An antibody Fv against the Vibrio pilot lipoprotein GspS-beta

The starting design was an antibody Fv that sat with its third heavy-chain loop, CDR-H3, between a helix and a strand-and-loop segment of GspS-beta, a Vibrio type II secretion pilot lipoprotein. All structures and outcomes here are predictions, untested by experiment.

Target: MTSLTRYTLLSLIAVFLFGCSGNTDKQRQIEAIAQHRATTLSNSLPIEHGPLTIMQAKAVGNSVQLMMIYNGEAASSAQQLLEGSIRYYCNNSEVKANLVHGVIYNIKLRSPRGKLLAERVITENSCAKKAE

Starting design, numbered sequentially along each chain: VH: QVQLVQSGAEVKKPGASVKVSCKGSGYTFTEYNIHWVRQAPGQRLEWIGEIDTFSREAKYNQKFKGRVTLTVDISASTAYMELSSLRSEDTAVYYCARRHRFLPFMDLDIWGQGTLVTVSS VL: DVVMTQSPLSLPVTPGEPASISCRSSQSLFNDYGYNALNWYLQKPGQSPQLLIYGASYRASGVPDRFSGSGSGTDFTLKISRVEAEDVGVYYCMQSVQTPYTFGQGTKVEIK

This is the structural model for those sequences.
């Protein structure tokens, strides 16, 4: 092994580590956070909370996907409930921490018979507008 | 079954401190924040504060600022309330209660059994 | 702080008759989610409070249908259609629109 061969190997390893550590490690960290949150919540499901029941929590890439049944009054209030929930999610300490790390939340609100009533994606950018 | 179990009754002298524990079971402790409420004899219920079980940050009723400290031990599924510089007016039953971290509607849906703190000389 | 005012403060009742309790707030309890954050609790003798009604009008799980809540904004009512002996205790309204959460004075319901 010549000294030139050693420099070449070290340069390739350093370049590879920087490239992989930069984007790939961050992406894996985001996905791990999403998976951990979805798994932790799934172990408690279903959660009944007044007219809301969380039925499912899944991680899909960077996303924590929540499916809830809304059995409250008037389906027309489902949009207002979901809009108000954005402010609540954005002010929740765990959600804020996860959003800052690059996790997103996808919340699906369904009727008891399964009809999609409302859906919202929450990101850090979404919260910057709502919180301010 | 979902429950909050508090530590037993305490008798304290003025100027002392008391630390009340609240252990949650039958649910995922970190999905709920813990609130503290007290009730002096013949008086209305009074909110003391809340502890965020994720961030461990507390919020306090300004009335108790500087005398109350809320903490949590997540590994033990237990919240604590410490009240210092006790006065006779602090004689009350102290309750813990839970609130979901992000779901709306129901607030303080499950309460502990209460802890009587008596402050007398 | 939001001031909560209950009336009456004492409510003696005959079993089988209706009862009604009023709660008023110093400001609107309508929140961003589109409901009134007004809660009713019953504290039976020697027990901790138990949730009866949330969102002004929704019964908590296991609460009998003789209990109903109504109202909006600043004026709220809890009704018991037929009082039973087990309904004795102190009833509290609580707002959860903002911290500190605040309670009414309580309404003591007792059998005549």
């Amino acid at each position: 092994m010549t000294s030139l061969t050693r420099y070449t190997l070290l340069s390739l390893i350093a370049v590879f580590l920087f490239g992989c550590s930069g984007n790939t490690d961050k992406q894996r960290q985001i996905e791990a956070i999403a998976q951990h949150r979805a798994t932790t919540l799934s172990n408690s499901l279903p959660i009944e909370h007044g007219p809301l029941t969380i039925m499912q929590a899944k991680a899909v890439g960077n996303s924590v996907q929540l499916m809830m049944i809304y059995n409250g009054e008037a389906a027309s209030s489902a949009q207002q409930l979901l809009e108000g929930s954005i402010r609540y999610y954005c002010n929740n300490s765990e959600v804020k921490a996860n959003l800052v790390h690059g996790v997103i939340y996808n919340i699906k609100l369904r009727s008891p018979r399964g009809k999609l009533l409302a859906e919202r994606v929450i990101t850090e950018n979404s919260c910057a507008k709502k919180a301010e | 079954q979902v429950q909050l179990v508090q530590s037993g009754a305490e008798v304290k002298k003025p100027g002392a401190s008391v630390k009340v524990s609240c252990k949650g079971s039958g649910y995922t402790f970190t999905e709920y924040n813990i609130h503290w409420v007290r009730q002096a004899p013949g008086q209305r219920l009074e909110w003391i504060g809340e502890i965020d079980t994720f961030s461990r940050e507390a919020k306090y009723n300004q009335k108790f600022k500087g005398r109350v400290t809320l903490t949590v031990d997540i590994s033990a599924s237990t919240a604590y309330m410490e009240l210092s510089s006790l006065r006779s007016e602090d004689t009350a039953v102290y309750y813990c209660a839970r609130r979901h971290r992000f779901l709306p509607f129901m607030d303080l849906d499950i309460w502990g059994q209460g802890t009587l703190v008596t402050v007398s000389s | 702080d939001v001031v909560m005012t209950q009336s009456p403060l004492s409510l003696p009742v005959t079993p089988g008759e209706p009862a009604s309790i009023s709660c008023r707030s110093s400001q609107s309890l309508f929140n961003d989610y589109g409901y009134n954050a007004l809660n009713w609790y019953l504290q039976k003798p020697g027990q901790s409070p138990q949730l009866l009604i949330y969102g002004a009008s929704y019964r908590a799980s296991g609460v009998p249908d003789r209990f109903s809540g109504s109202g909006s904004g600043t004026d709220f009512t809890l009704k018991i259609s037929r009082v039973e002996a087990e309904d004795v205790g102190v009833y509290y309204c609580m707002q959860s629109v903002q911290t500190p959460y605040t309670f009414g004075q309580g309404t003591k319901v007792e059998i005549k």

Heavy-chain residues 102 to 105 formed a hydrophobic tip near the target's His49, Tyr88 and Tyr89. On one flank, heavy-chain Glu31 and Arg101 made salt bridges to target Arg37 and Glu94, respectively. On the other, light-chain Asp32 paired with target Arg87, and light-chain Tyr33 lay along the helix. Each variant was built from, and compared with, the incumbent, the best design so far.

The first variant changed heavy-chain phenylalanine 102, which rested on target Ile54, Tyr88 and Tyr89, to methionine. It scored level with the start and was not kept. Methionine touched target Tyr89 and Val95 and made a backbone hydrogen bond to Tyr89, apparently an even trade.

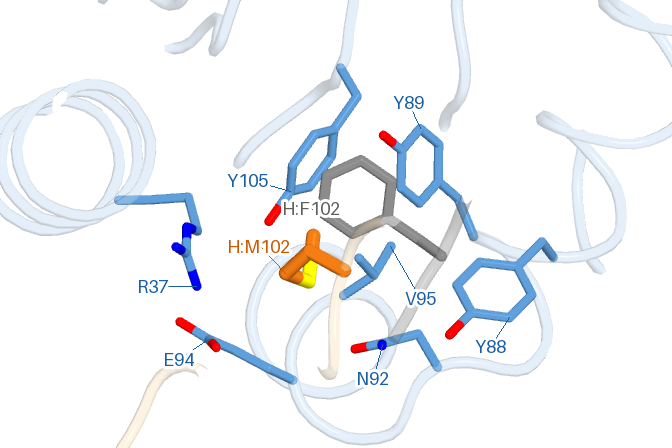
Heavy-chain phenylalanine 102 (gray) to methionine (orange), with target Tyr88, Tyr89 and Val95 (blue). Each close-up shows one of several predicted models, with close polar atoms joined by dashes; only those that persist from model to model count as bonds in the text.

Heavy-chain proline 104, which touched target Leu52 and hydrogen-bonded to His49 through its backbone, went to aspartate. This came out far behind in the prediction. No reliable pose emerged; a charge in the hydrophobic tip, or the loss of proline's rigidity, may have been responsible.

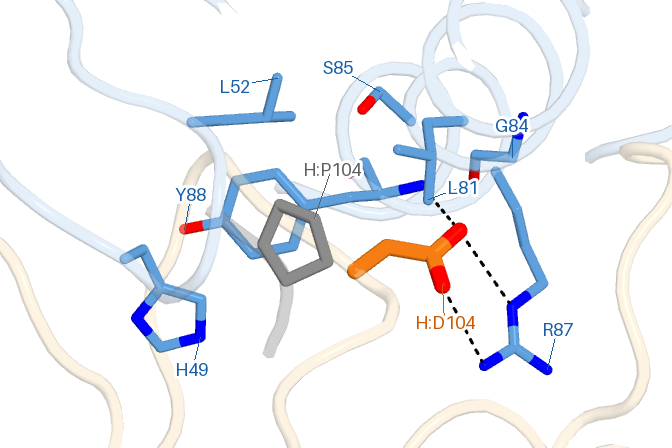
Heavy-chain proline 104 to aspartate, with target His49, Leu52 and Tyr88.

Swapping heavy-chain phenylalanine 102 to valine replaced the ring lying against target Ile54, Tyr88 and Tyr89. The variant scored far below the start and could not be placed with confidence. Perhaps a short, beta-branched side chain supported the loop poorly.

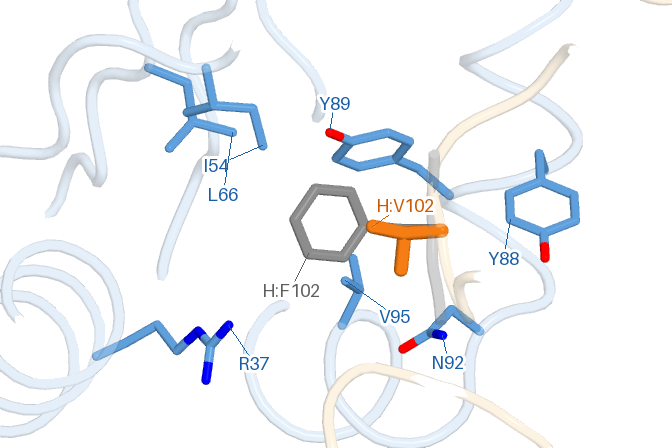
Heavy-chain phenylalanine 102 to valine, with target Ile54, Tyr88 and Tyr89.

Two heavy-chain swaps came together: histidine 100, which leaned on target His49, to proline, and phenylalanine 102, still against Ile54 and both tyrosines, to leucine. The pair was predicted to improve binding greatly and became the incumbent. Pro100 only grazed target Tyr88, while Leu102 met Leu41 and Tyr89. Heavy-chain Pro104 and Phe105 gained contact with target Tyr88 and His49, respectively, though hydrogen bonds from heavy-chain Arg101 and Leu103 were lost. Proline may have set the loop's shape, but this variant alone could not separate the swaps.

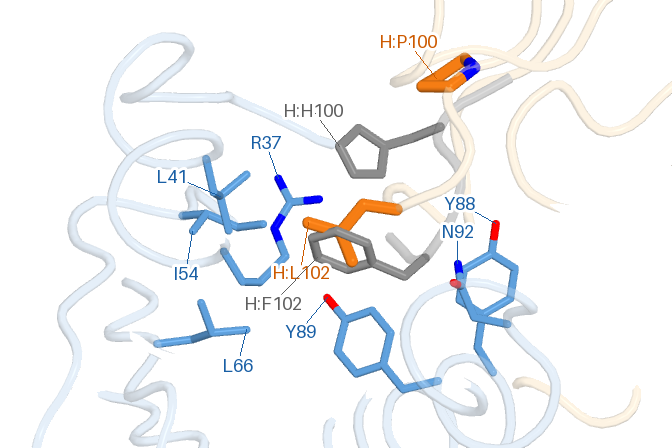
Heavy-chain histidine 100 to proline and phenylalanine 102 to leucine, with target Leu41, Tyr88 and Tyr89.

Heavy-chain leucine 102, against target Leu41 and Tyr89, then went to methionine. This scored above the incumbent and replaced it. The flexible side chain reached target Val95 while keeping Tyr89, and probably let the backbone settle into its new hydrogen bond with that tyrosine. The design differed from the level-scoring first variant only by heavy-chain Pro100, which argued that the proline mattered.

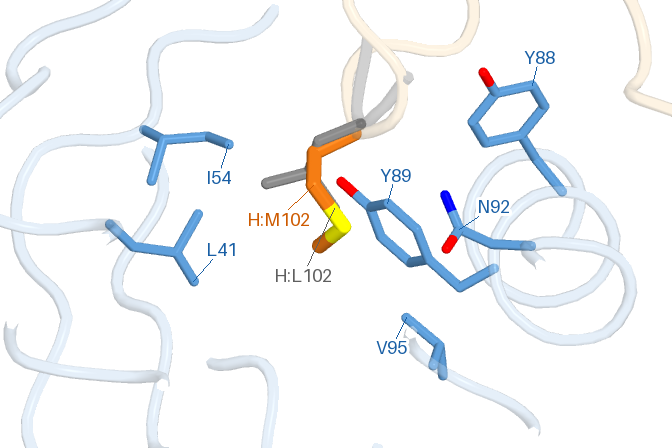
Heavy-chain leucine 102 to methionine, with target Leu41, Tyr89 and Val95.

The next variant combined heavy-chain arginine 101 to threonine with proline 104 to arginine. Arg101 had bridged to target Glu94 and lain against Asn92, and Pro104 had touched target His49 and Tyr88. The combination was expected to reduce affinity sharply. Thr101 kept the backbone hydrogen bonds to target Tyr88 and Asn92 but lost the salt bridge, and Arg104 touched only Tyr88. Either loss could have contributed.

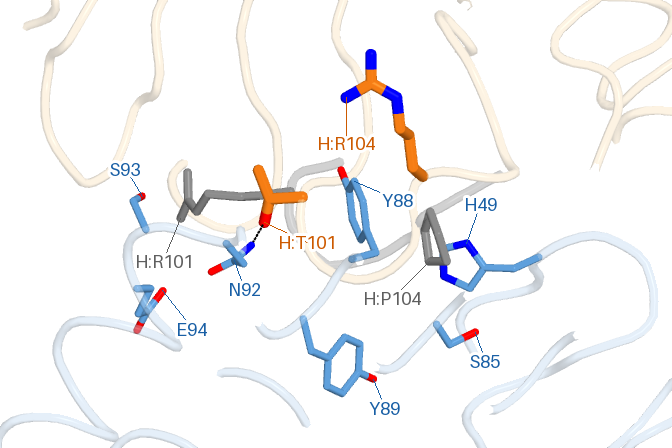
Heavy-chain arginine 101 to threonine and proline 104 to arginine, with target His49, Tyr88 and Glu94.

Heavy-chain arginine 101, the partner of target Glu94, went to glutamate, while heavy-chain phenylalanine 105, covering target His49, Pro51 and Leu81, went to asparagine. This scored far below the incumbent. Glu101 added a hydrogen bond to target Asn92 but put a negative charge beside Glu94, and Asn105 retained only the His49 contact. Repulsion and lost hydrophobic surface were both plausible causes.

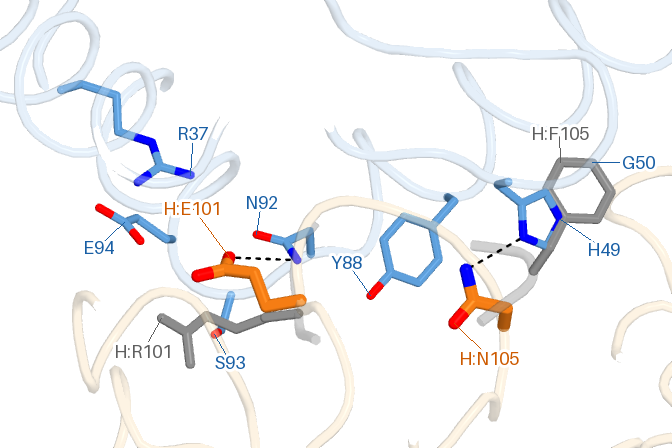
Heavy-chain arginine 101 to glutamate and phenylalanine 105 to asparagine, with target His49, Asn92 and Glu94.

The same salt bridge and ring contacts were involved in swapping heavy-chain arginine 101 to asparagine and phenylalanine 105 to threonine. This pair came out behind in the prediction. Asn101 held just a backbone bond to target Asn92, Thr105 touched only His49, and heavy-chain Met102 lost its bond to target Tyr89. The absence of a repelling charge might explain the milder penalty.

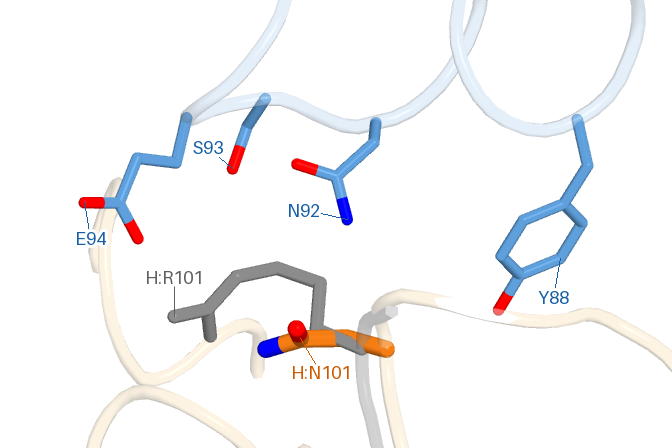
Heavy-chain arginine 101 to asparagine, with target Tyr88, Asn92 and Glu94.

Heavy-chain proline 104, seated on target His49 and Tyr88, was next changed to arginine alone. The swap was predicted to impair binding severely and gave no trustworthy pose. It was therefore enough to account for the earlier result with threonine 101. Since aspartate had also fared badly, this position seemed to suit neither charge.

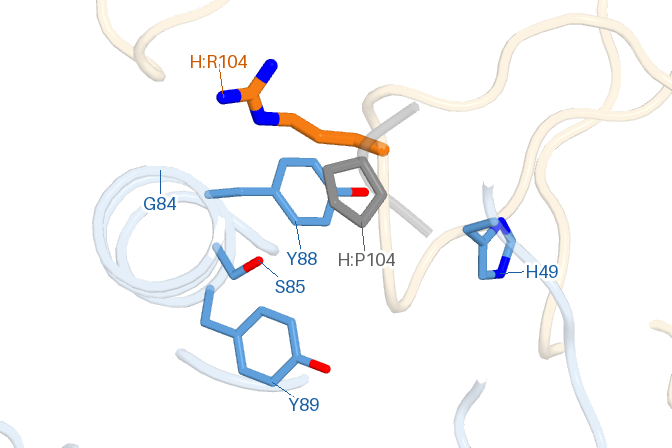
Heavy-chain proline 104 to arginine, with target His49, Ser85 and Tyr88.

Heavy-chain leucine 103, nestled against target Ile47, His49 and Ile54, became asparagine. The variant scored below the incumbent. Asparagine hydrogen-bonded to His49 but left both isoleucines, suggesting that a polar bond did not repay the lost hydrophobic packing.

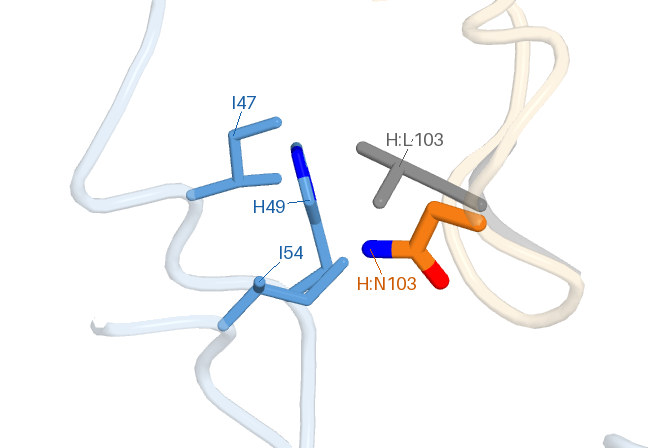
Heavy-chain leucine 103 to asparagine, with target Ile47, His49 and Ile54.

Heavy-chain methionine 102, touching target Tyr89 and Val95, went to valine. This was expected to reduce affinity. Valine kept the backbone bond but packed against target Leu41, Ile47 and Ile54 instead, and heavy-chain Leu103 lost its own contact with Ile47. Reach apparently counted as well as hydrophobicity.

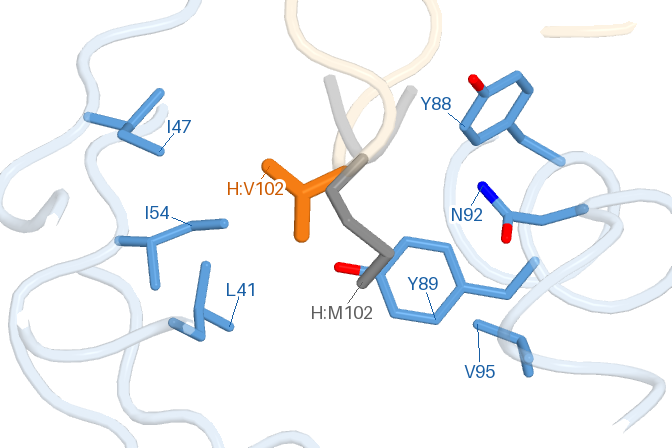
Heavy-chain methionine 102 to valine, with target Leu41, Ile47, Tyr89 and Val95.

In CDR-H2, heavy-chain phenylalanine 54, lying over target Ser93, Glu94 and Ala97, was swapped to glutamate. It came out far behind in the prediction, with no dependable pose. The likely cost was removing a packing ring while bringing an acid close to Glu94.

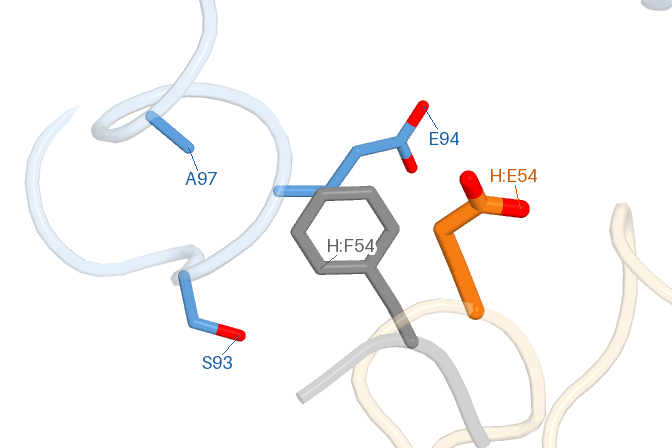
Heavy-chain phenylalanine 54 to glutamate, with target Ser93, Glu94 and Ala97.

Light-chain aspartate 32 went to asparagine. In the incumbent, the aspartate no longer made its original salt bridge and held target Arg87 only by a backbone hydrogen bond. The swap was predicted to improve binding and was carried forward. Asparagine made the same bond, so the contacts did not explain the gain, although a neutral amide may be cheaper to desolvate than an unpaired acid.

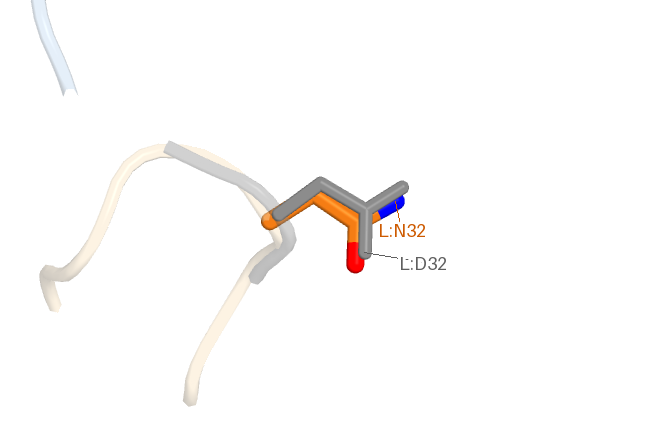
Light-chain aspartate 32 to asparagine, with no target residue near enough to draw.

Heavy-chain proline 104, now against target His49, Ser85 and Tyr88, became isoleucine. This scored below the new incumbent. Isoleucine kept Ser85 and Tyr88 but lost His49, and heavy-chain Phe105 came off target Gly50 and Leu81, despite gains elsewhere. A hydrophobic replacement seemed more tolerable than a charged one, but probably could not reproduce proline's turn.

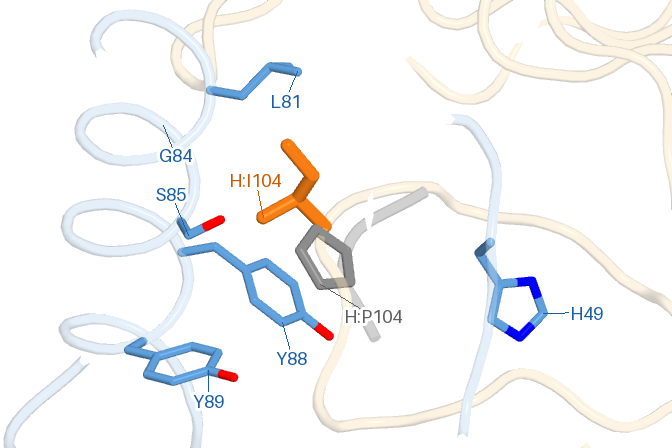
Heavy-chain proline 104 to isoleucine, with target His49, Ser85 and Tyr88.

Heavy-chain phenylalanine 105, spread over target His49 through Leu52 and Leu81, went to tyrosine. Predicted binding was essentially unchanged, and the incumbent stayed. Tyrosine kept His49, Gly50 and Pro51 while losing both leucines, suggesting that a ring against the target loop was the more important feature.

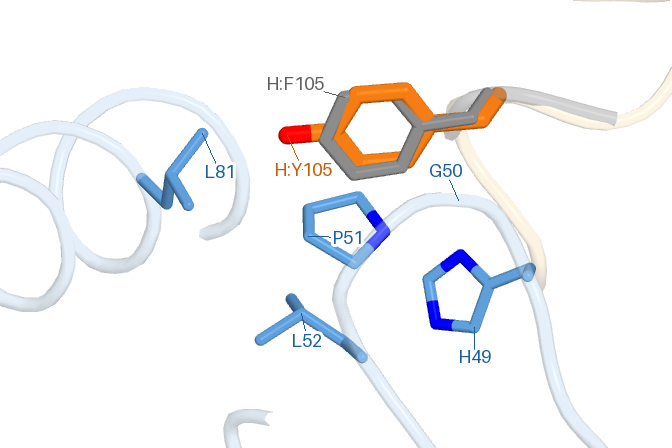
Heavy-chain phenylalanine 105 to tyrosine, with target His49, Gly50, Pro51 and Leu81.

Another variant paired heavy-chain methionine 102 to histidine with light-chain tyrosine 33 to threonine. The methionine had touched target Tyr89 and Val95, and the tyrosine target Arg87 and Tyr88. It scored far below the incumbent. The pose shifted, His102 kept only its backbone bond, and Thr33 touched target Gly84 instead. Lost packing at either site could have been the cause.

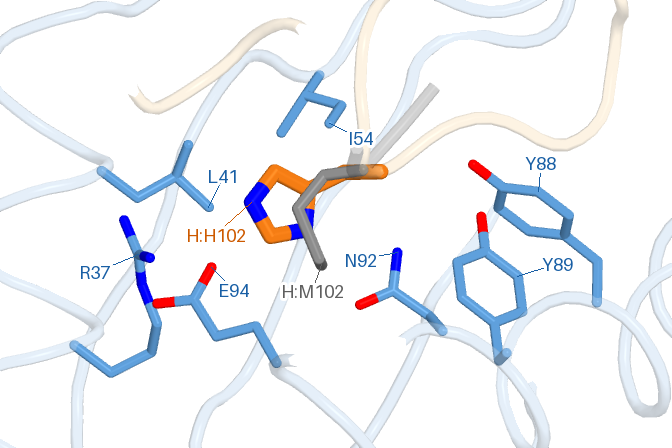
Heavy-chain methionine 102 to histidine, with target Leu41, Tyr88 and Tyr89.

The best design overall carried heavy-chain Pro100 and Met102 with light-chain Asn32. It came out far ahead of the start in the prediction, with a confidently modelled interface.

Final design: VH: QVQLVQSGAEVKKPGASVKVSCKGSGYTFTEYNIHWVRQAPGQRLEWIGEIDTFSREAKYNQKFKGRVTLTVDISASTAYMELSSLRSEDTAVYYCARRPRMLPFMDLDIWGQGTLVTVSS VL: DVVMTQSPLSLPVTPGEPASISCRSSQSLFNNYGYNALNWYLQKPGQSPQLLIYGASYRASGVPDRFSGSGSGTDFTLKISRVEAEDVGVYYCMQSVQTPYTFGQGTKVEIK

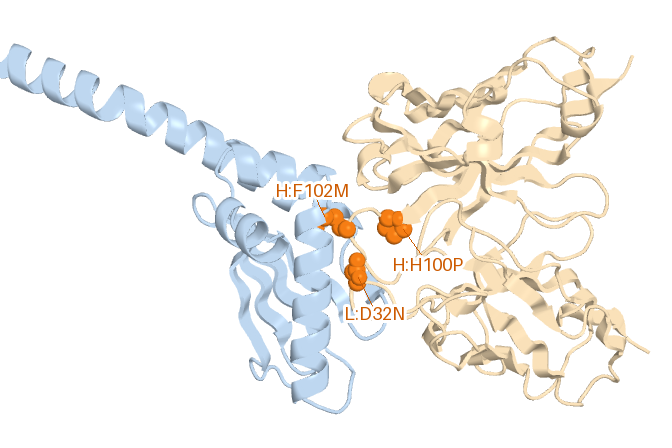
The final complex, with the target pale blue, the binder pale orange and the changed side chains as orange spheres.

For this target, the predictions favored a hydrophobic, probably stiffened CDR-H3 tip. On the heavy chain, that meant prolines at 100 and 104, methionine at 102 reaching target Tyr89 and Val95, leucine at 103 against target Ile47 and Ile54, and phenylalanine or tyrosine at 105 over target His49 to Pro51. Around the tip, they favored heavy-chain Phe54 and a neutral amide at light-chain 32. Heavy-chain Arg101 and light-chain Tyr33 also looked worth keeping, though neither was swapped alone. The things to avoid were acids near target Glu94, either charge at heavy-chain 104, valine at heavy-chain 102, and small polar side chains in place of the tip's hydrophobic ones.